Q: The target is a CZB domain-containing protein from Pseudomonas: MAQSFSRTTETAVEAMERLHRLAGNMRQGIESSSFRAGIELANLDELSLKFVVYNHVLDASRQQAPNLPDERECRFGRWYYGEANRGMHKQDHFRQIERPHIVVHEQGQQAIQAFSRQALDETLACLGRMEEANLEVMRIVAYVVQEQEAARSCNEFA

The starting nanobody, numbered sequentially along its chain, is: QVQLVESGGGLVQPGGSLRLSCAASGFTFSKRIMTWVRQAPGKGPEWIATIDPQGDTEYADSTKGRFTISRDNAKNTLYLQMTSLKPEDTALYYCARGYLRVVTEGSLRYRGPGTQVTVSS

Structure prediction before any mutation:
Amino acid sequence: MAQSFSRTTETAVEAMERLHRLAGNMRQGIESSSFRAGIELANLDELSLKFVVYNHVLDASRQQAPNLPDERECRFGRWYYGEANRGMHKQDHFRQIERPHIVVHEQGQQAIQAFSRQALDETLACLGRMEEANLEVMRIVAYVVQEQEAARSCNEFA
Amino acid sequence: QVQLVESGGGLVQPGGSLRLSCAASGFTFSKRIMTWVRQAPGKGPEWIATIDPQGDTEYADSTKGRFTISRDNAKNTLYLQMTSLKPEDTALYYCARGYLRVVTEGSLRYRGPGTQVTVSS
């Protein structure tokens, strides 16, 4: 009778410990998927900026330069500066995303301004710099995702 | 080009009220998310409140219920009504364009120089 109670208690403790570890693993998995969403949002923002520029160029009847969202108004920016990522802003590589992301939006806006002045060479140069900056954002985000996945693997062996 | 100029700061006694204004130019104010941020001496910047183009607002817990953000799109002006002021509210207050729930060094890109609020008895 005492051995049966003791064995049941030990099994319950082990089950609780296993559930605790599983919850931790699920939380880390959810956090990793949010960074992959970040890459997709950055791609959509770049495509949207390019589409606005090309649509403006192709529609000669439109004379008003469009207002592009800045880096804190786009989908990626709302994710990056959102409450869910507050803790991530303490990590060096996550902070490094900000500068190239700002450049994406700066160059997109400058492309629109250059186009409104009919400075087509400048427009293309701005779009090129915008695209290069967005590739840098994607590289850093991918590194952050990989870094978090490596940290999770280390925790499994520690 | 993009300009944000804050005003309305000053010295006030605890429990007092102030209304801050932020005059905006060089962009389409009515289409932009606008934010108030403060920075006390020796401390990092602190997000206070945000208002979107539709008038939906968010507030930091530290100032919720005491501060009210509003906008007048016709005047290109952002406001912060502050009441029940405490010594802890002493800071440089500035407006910024954009979503700034997390305030970073890059947040300085589109902000004004700020207006000083000092709460002292």

A: All structures and outcomes here are computed predictions, untested by experiment.

Q: The first trial makes the binder swaps I33F and L108F. Is predicted binding up, down or flat?

A: Flat. In CDR1, F33 keeps isoleucine's backbone hydrogen bond and packing with target E73, and its ring also reaches target R78. Binder position 108, in CDR3, has no steady contact either way, while binder Y99 loses its backbone bond to target R72. The gain and loss may cancel. The starting design remains the running best.

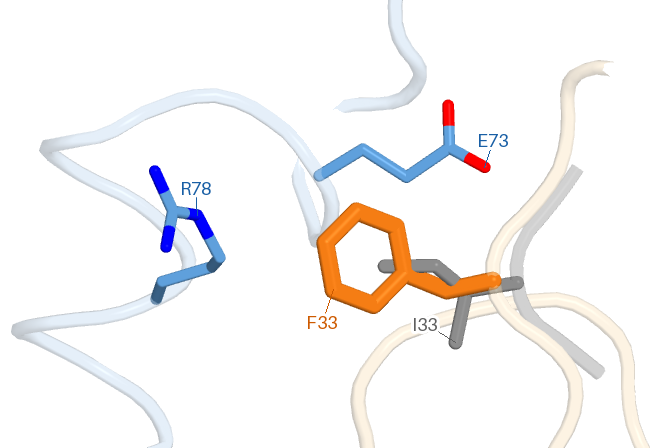
I33F is shown with the old side chain in gray, the new one in orange, and target E73 and R78 in blue. Dashes in these pictures mark polar contacts in a single prediction; the text goes by what most predictions agree on, which may be fewer bonds.

Q: Is modelled binding preserved, improved or reduced following I33K and T104D?

A: Greatly reduced, with no reliable placement of the binder. I33 lies against target E73, while T104 in CDR3 rests on target Y81 and hydrogen-bonds to target E98. Aspartate would put a negative charge beside that glutamate, so repulsion is plausible, though the lysine may share the blame.

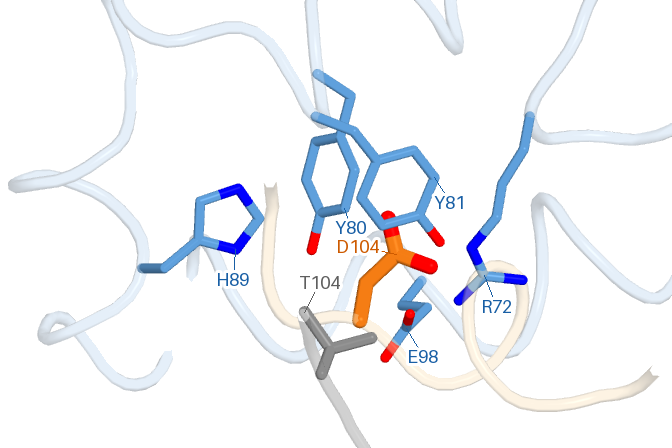
T104D is laid onto the earlier pose near target Y81, H89 and E98.

Q: How does the binder with R32F and Y99V compare with the running best?

A: It probably underperforms by a wide margin, and its pose is uncertain. R32 in CDR1 forms a salt bridge with target E73 and a hydrogen bond to the backbone of target L68, and phenylalanine's side chain can make neither. Y99 in CDR3 lies against target R78 and Y81, which the shorter valine may not reach. Either loss could be responsible.

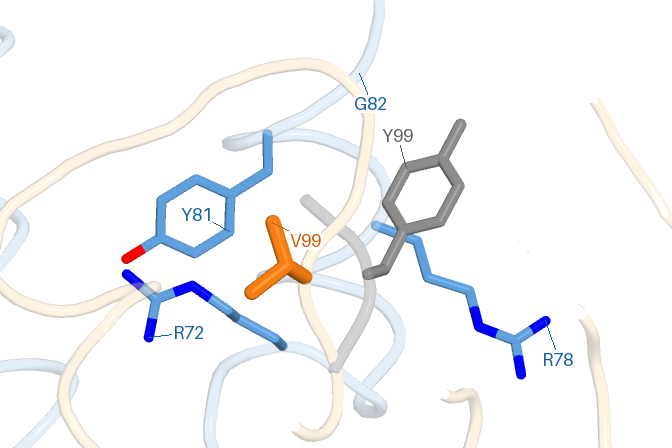
Y99V is overlaid on the earlier pose beside target R72, R78 and Y81.

Q: Is the predicted effect of V102T and E105D on affinity positive, negative or null?

A: Strongly negative, leaving no dependable complex. In CDR3, V102 pairs its backbone with that of target Y81 and nestles among target Y81, R86 and H89. Threonine has a similar shape but trades a methyl for a hydroxyl, which may be costly to bury. Binder E105 has no steady contact, making V102T the likelier cause, although it is not isolated.

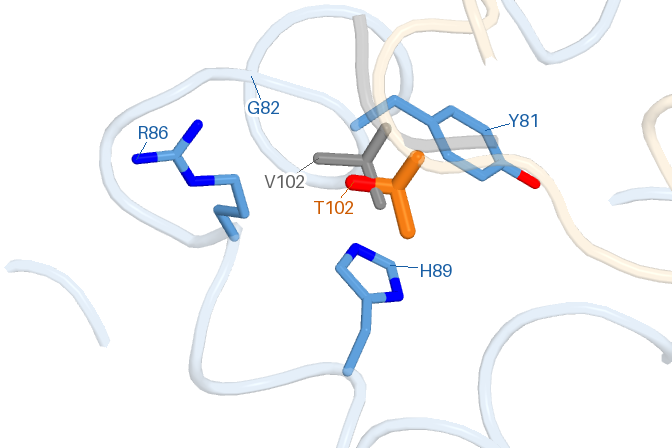
V102T is shown among target Y81, G82, R86 and H89.

Q: Does G98S leave predicted binding intact?

A: No, it impairs it severely, and no convincing pose emerges. G98 in CDR3 only grazes target R72 and E73, so lost contacts explain little. There may be no room for a side chain, or the loop may need a backbone shape that glycine adopts most easily.

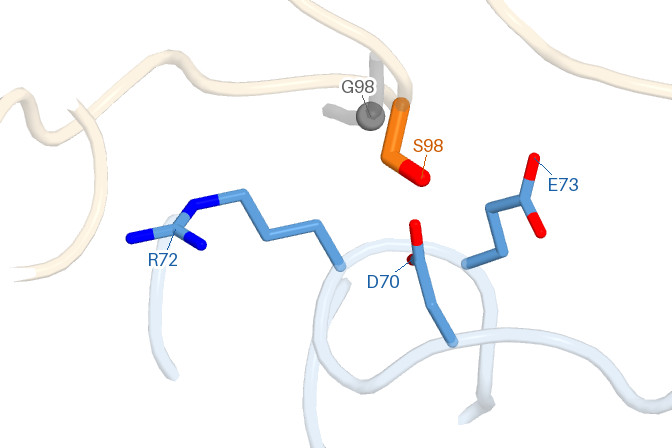
G98S is laid onto the earlier pose near target D70, R72 and E73.

Q: Up, down or flat: computed binding after G106S?

A: Flat. G106 in CDR3 brushes target R72, E98 and I102, whereas serine settles against E98. Binder R101 also gains a backbone bond with target Y81 and contact with target G82. A small side chain seems to fit, but the added contacts bring no clear benefit and the swap is not kept.

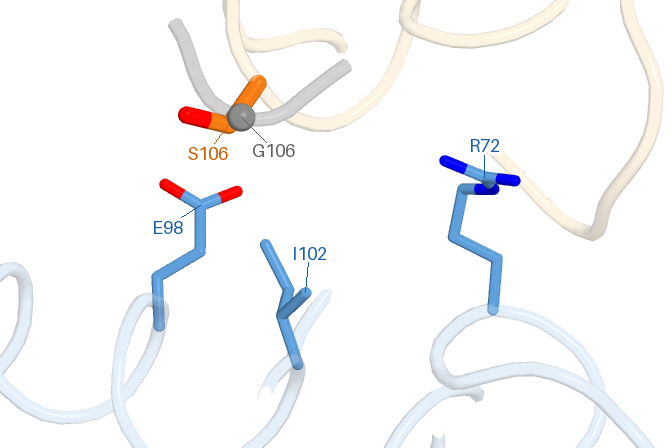
G106S is shown with target R72, E98 and I102.

Q: Following G98N and G106L, is binding expected to be preserved, improved or reduced?

A: Sharply reduced, without a trustworthy pose. Both binder glycines skim the target, and both replacements add bulk. Since serine alone is so damaging at 98, asparagine there could be enough to explain the result. Leucine's own effect at 106 is unresolved.

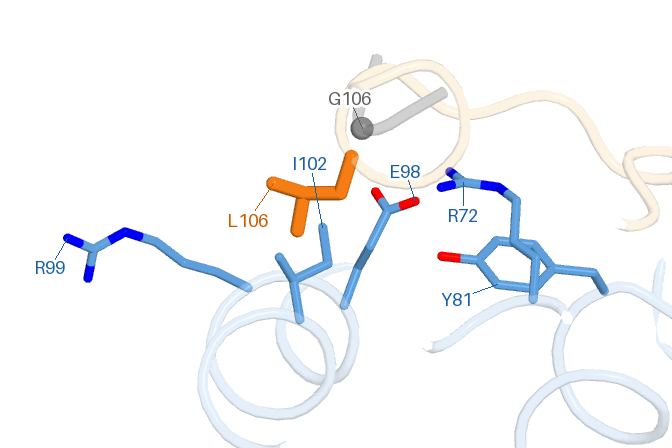
G106L is overlaid on the earlier pose near target R72, E98 and I102.

Q: How do I33W and P53N fare against the running best?

A: The variant probably outperforms it and becomes the running best, with both swaps carried forward. W33 keeps the backbone bond and packing with target E73 and adds target R78, whose flat, charged end can suit a broad aromatic ring. Binder position 53, in CDR2, has no steady contact before or after, and binder R109 stops packing against target E106. Tryptophan may cover the patch better than phenylalanine, which reaches the same residues, but an indirect effect of N53 is also possible.

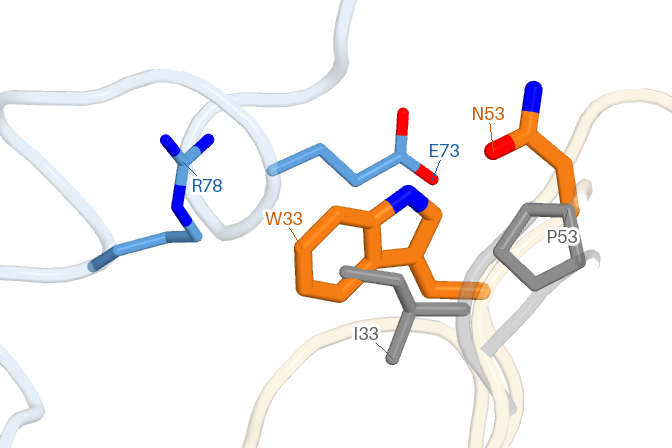
I33W and P53N are shown with target E73 and R78.

Q: Is the effect of K31N and L100I on modelled affinity positive, negative or null?

A: Null, so neither is kept from this trial. In CDR1, N31 retains lysine's contact with target N67 and adds a hydrogen bond. In CDR3, I100 hardly reaches target R72, where leucine rests. Target Y81 gains a backbone bond with binder R101 but loses packing with binder Y99, so the changes may offset one another.

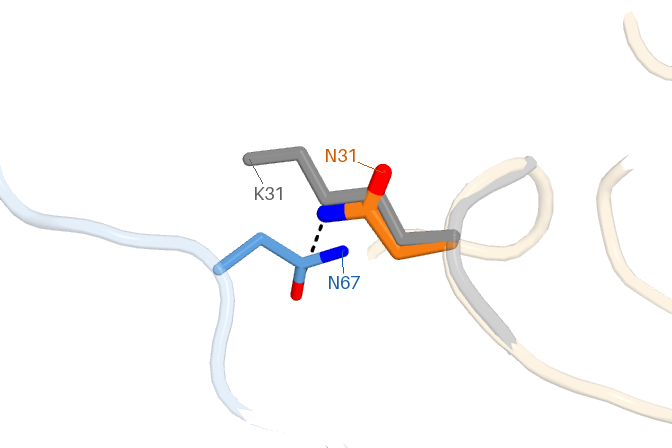
K31N is shown beside target N67.

Q: Is binding predicted to stay intact with S107L?

A: No, it is badly impaired, and the binder's placement becomes unreliable. S107 in CDR3 hydrogen-bonds to target R72. Leucine removes the hydroxyl and brings a larger, oily group toward that charged residue, so lost bonding, crowding or both may be responsible.

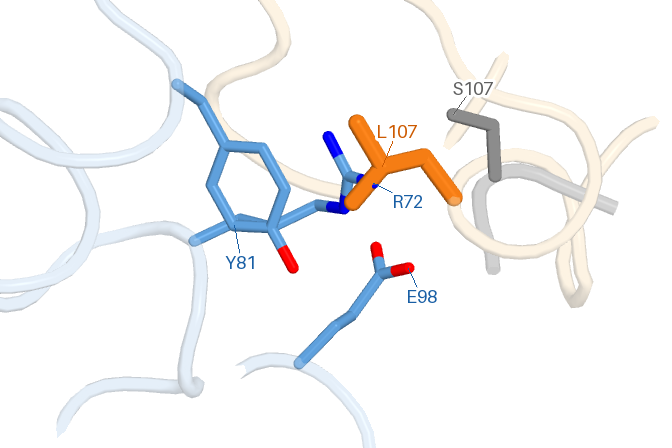
S107L is laid onto the earlier pose near target R72, Y81 and E98.

Q: After W33R and V102T, is expected binding up, down or flat?

A: Far down, with no credible pose. Binder W33 lies against target E73 and R78, and although arginine could pair with the first, it may repel the second. V102T again puts a polar group among target Y81, R86 and H89. Both trials containing it fare badly, which is suggestive, but each includes another swap.

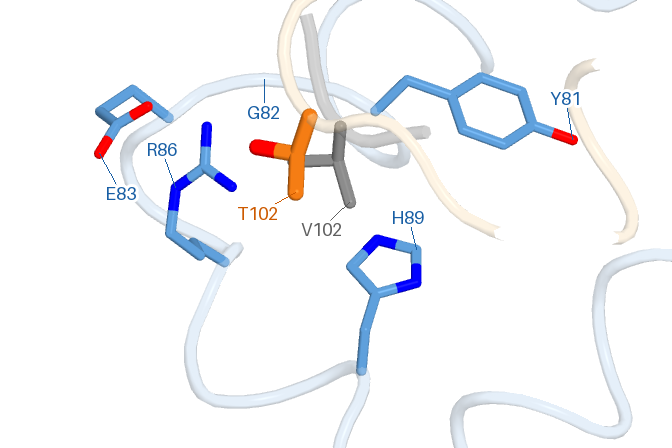
V102T is overlaid on the earlier pose among target Y81, R86 and H89.

Q: Do R97K and G98R preserve, improve or reduce predicted binding?

A: They reduce it heavily and leave the complex uncertain. Binder R97 forms a salt bridge with target D70 in the starting design, and lysine keeps the charge with less reach. Binder G98, lightly touching target R72, becomes large and positive. That fits the idea that position 98 needs glycine, without clearing R97K.

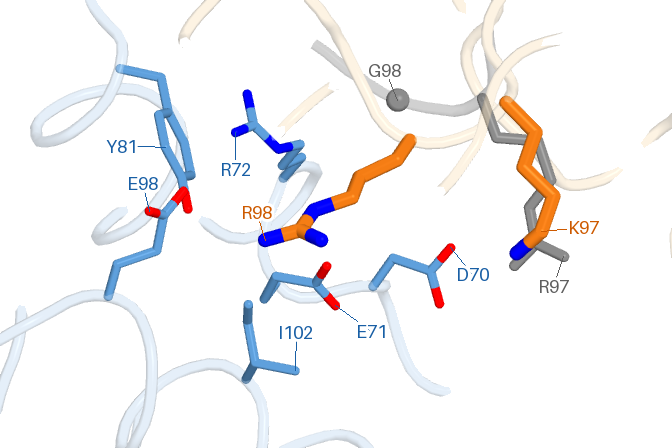
G98R and R97K are laid onto the earlier pose near target D70, E71 and R72.

Q: How does combining K31N and G106S compare with the running best?

A: It probably does better, and both swaps join W33 and N53 in the running best. S106 hydrogen-bonds to target R72 and E98, which glycine only brushes. N31 rests against target N67 as lysine does, while binder R32 loses its hydrogen bond to that residue. The serine's bonds are a tempting explanation, but G106S alone is flat on the starting design, so the gain may depend on N31 or the swaps already kept.

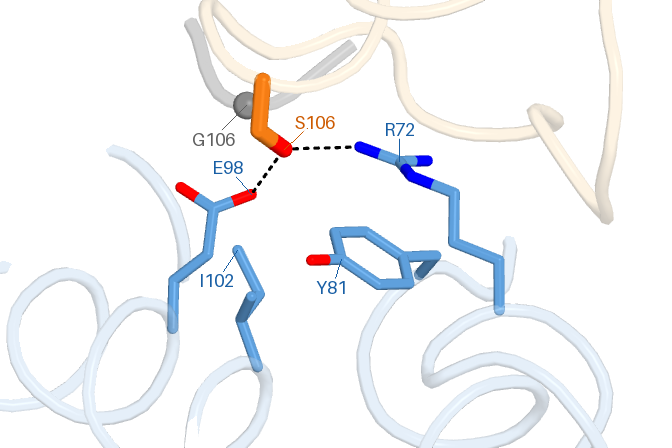
G106S is shown with target R72, Y81, E98 and I102.

Q: Positive, negative or null: the effect of R101P on computed affinity?

A: Positive, and P101 enters the running best. This CDR3 position gives up its salt bridge with target E83 but still lies against it, keeps its backbone bond to target R86 and adds contact with target G82. Binder framework residue W47 now meets E83 too, and binder R32 regains its bond to target N67 and packing with target E73. The binder loses S107's bond to target R72 and R109's salt bridge with target E106. Proline may stiffen the loop in a shape that fits well enough to outweigh those losses.

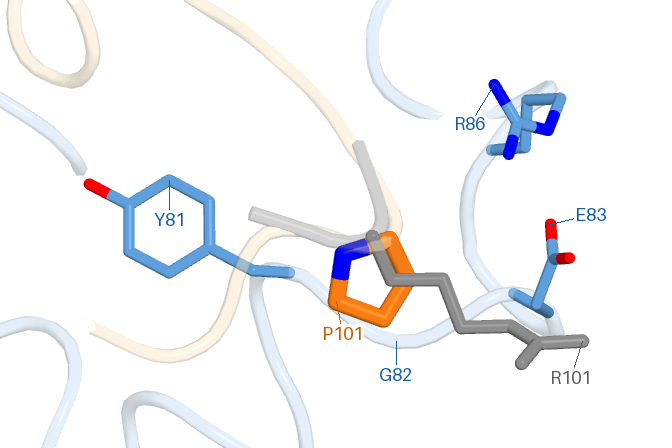
R101P is shown beside target Y81, G82, E83 and R86.

Q: Does Y99K leave modelled binding intact?

A: No, it weakens it drastically, and no reliable pose remains. Binder Y99 bonds through its backbone to target R72 and fits among target R72, R78, Y81 and G82. Lysine removes the broad ring and brings a positive charge near those arginines, both plausible costs. This swap comes alone, so the damage traces to position 99.

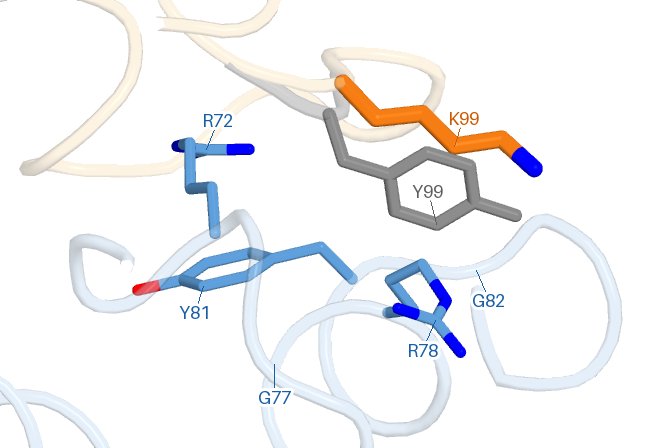
Y99K is shown among target R72, R78, Y81 and G82.

Q: Does predicted binding go up, go down or stay flat after W33N and L100D?

A: Steeply down, with the binder's position in doubt. Asparagine offers much less surface than tryptophan to target E73 and R78. Binder L100 leans on target R72, and while aspartate might attract that arginine, it sacrifices nonpolar packing. The two effects cannot be separated.

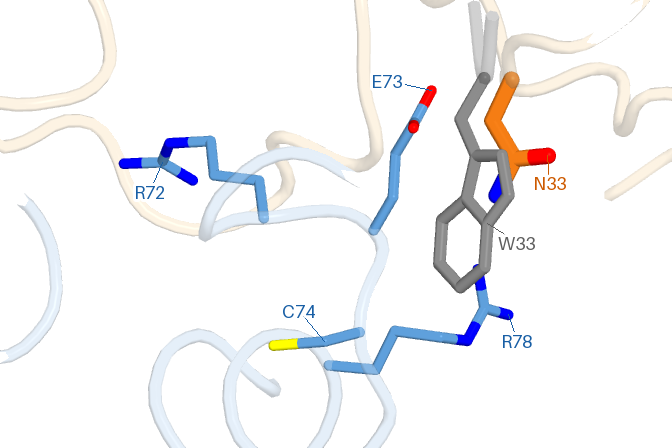
W33N is shown with target R72, E73, C74 and R78.

Q: With R32L and T104I, is computed binding preserved, improved or reduced?

A: Much reduced, and there is no convincing complex. Binder R32 hydrogen-bonds to target N67 and the backbone of target L68, and pairs with target E73. Binder T104 hydrogen-bonds to target R72 and E98. Hydrocarbon side chains cannot replace these bonds, which probably matters at one or both sites.

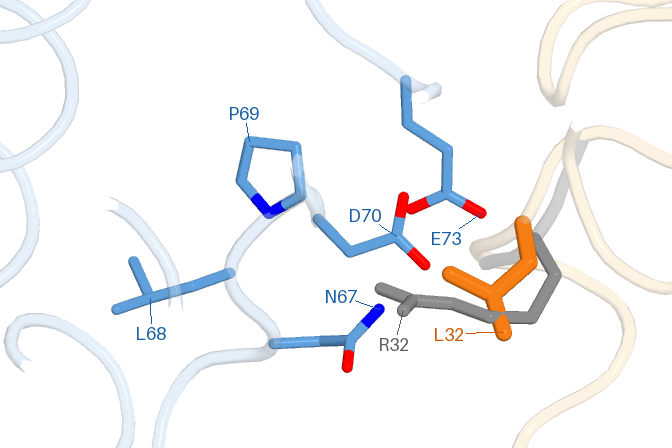
R32L is overlaid on the earlier pose near target N67, L68 and E73.

Q: How do P101E and R109L measure up against the running best?

A: The variant probably falls far short and is not kept. E101 retains the contact with target G82 and the backbone bond to target R86, and bonds to the backbone of target E83, but its charge sits close to E83's own. Binder position 109, in CDR3, goes from grazing target E106 to no steady contact. Binder R32, W47 and Y99 lose packing with target E73, E83 and G82 respectively, though R32 gains a salt bridge with target D70 and binder S107 bonds to target R72 again. Repulsion and a looser loop are plausible causes, and R109L may contribute.

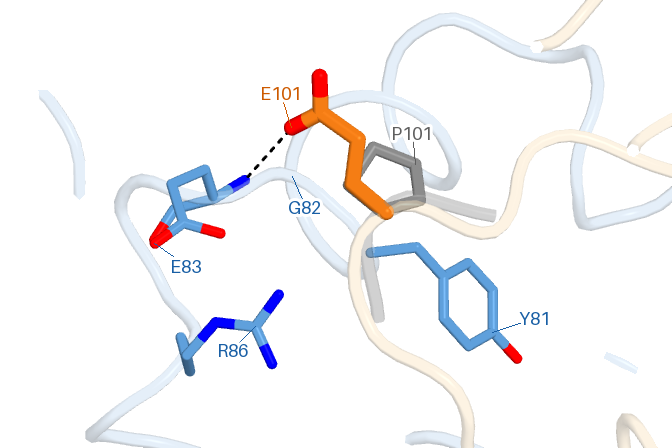
P101E is shown beside target Y81, G82, E83 and R86.

Q: Which design is best overall?

A: The one carrying K31N, I33W, P53N, R101P and G106S. It is predicted to be far better than the start and has a confidently modelled interface. Its sequence is: QVQLVESGGGLVQPGGSLRLSCAASGFTFSNRWMTWVRQAPGKGPEWIATIDNQGDTEYADSTKGRFTISRDNAKNTLYLQMTSLKPEDTALYYCARGYLPVVTESSLRYRGPGTQVTVSS

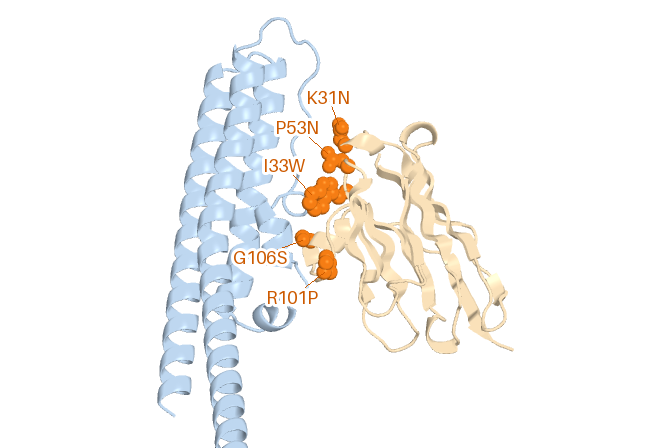
The whole final complex is shown with the target in pale blue, the binder in pale orange and the side chains that differ from the start as orange spheres.

Q: What does this target want from a binder?

A: The predictions favor an interface carried by CDR1 and CDR3, with framework W47 touching target E83. In CDR1, they favor arginine at 32 for target N67, L68 and E73, and tryptophan at 33 across target E73 and R78, although neither position is tested alone.

In CDR3, the clearest preferences are glycine at 98, tyrosine at 99 among target R72, R78 and Y81, proline at 101 against target G82 and E83, and serine over leucine at 107. Paired swaps also point to nonpolar side chains at 100 and 102, and small hydroxyl-bearing ones at 104 and 106 facing target E98.

The predictions argue against added bulk at binder positions 98 and 107 and, less certainly, against stripping the polar groups from 32 and 104, making 102 polar, or placing positive charge near target R72 and R78 or negative charge near target E83 and E98.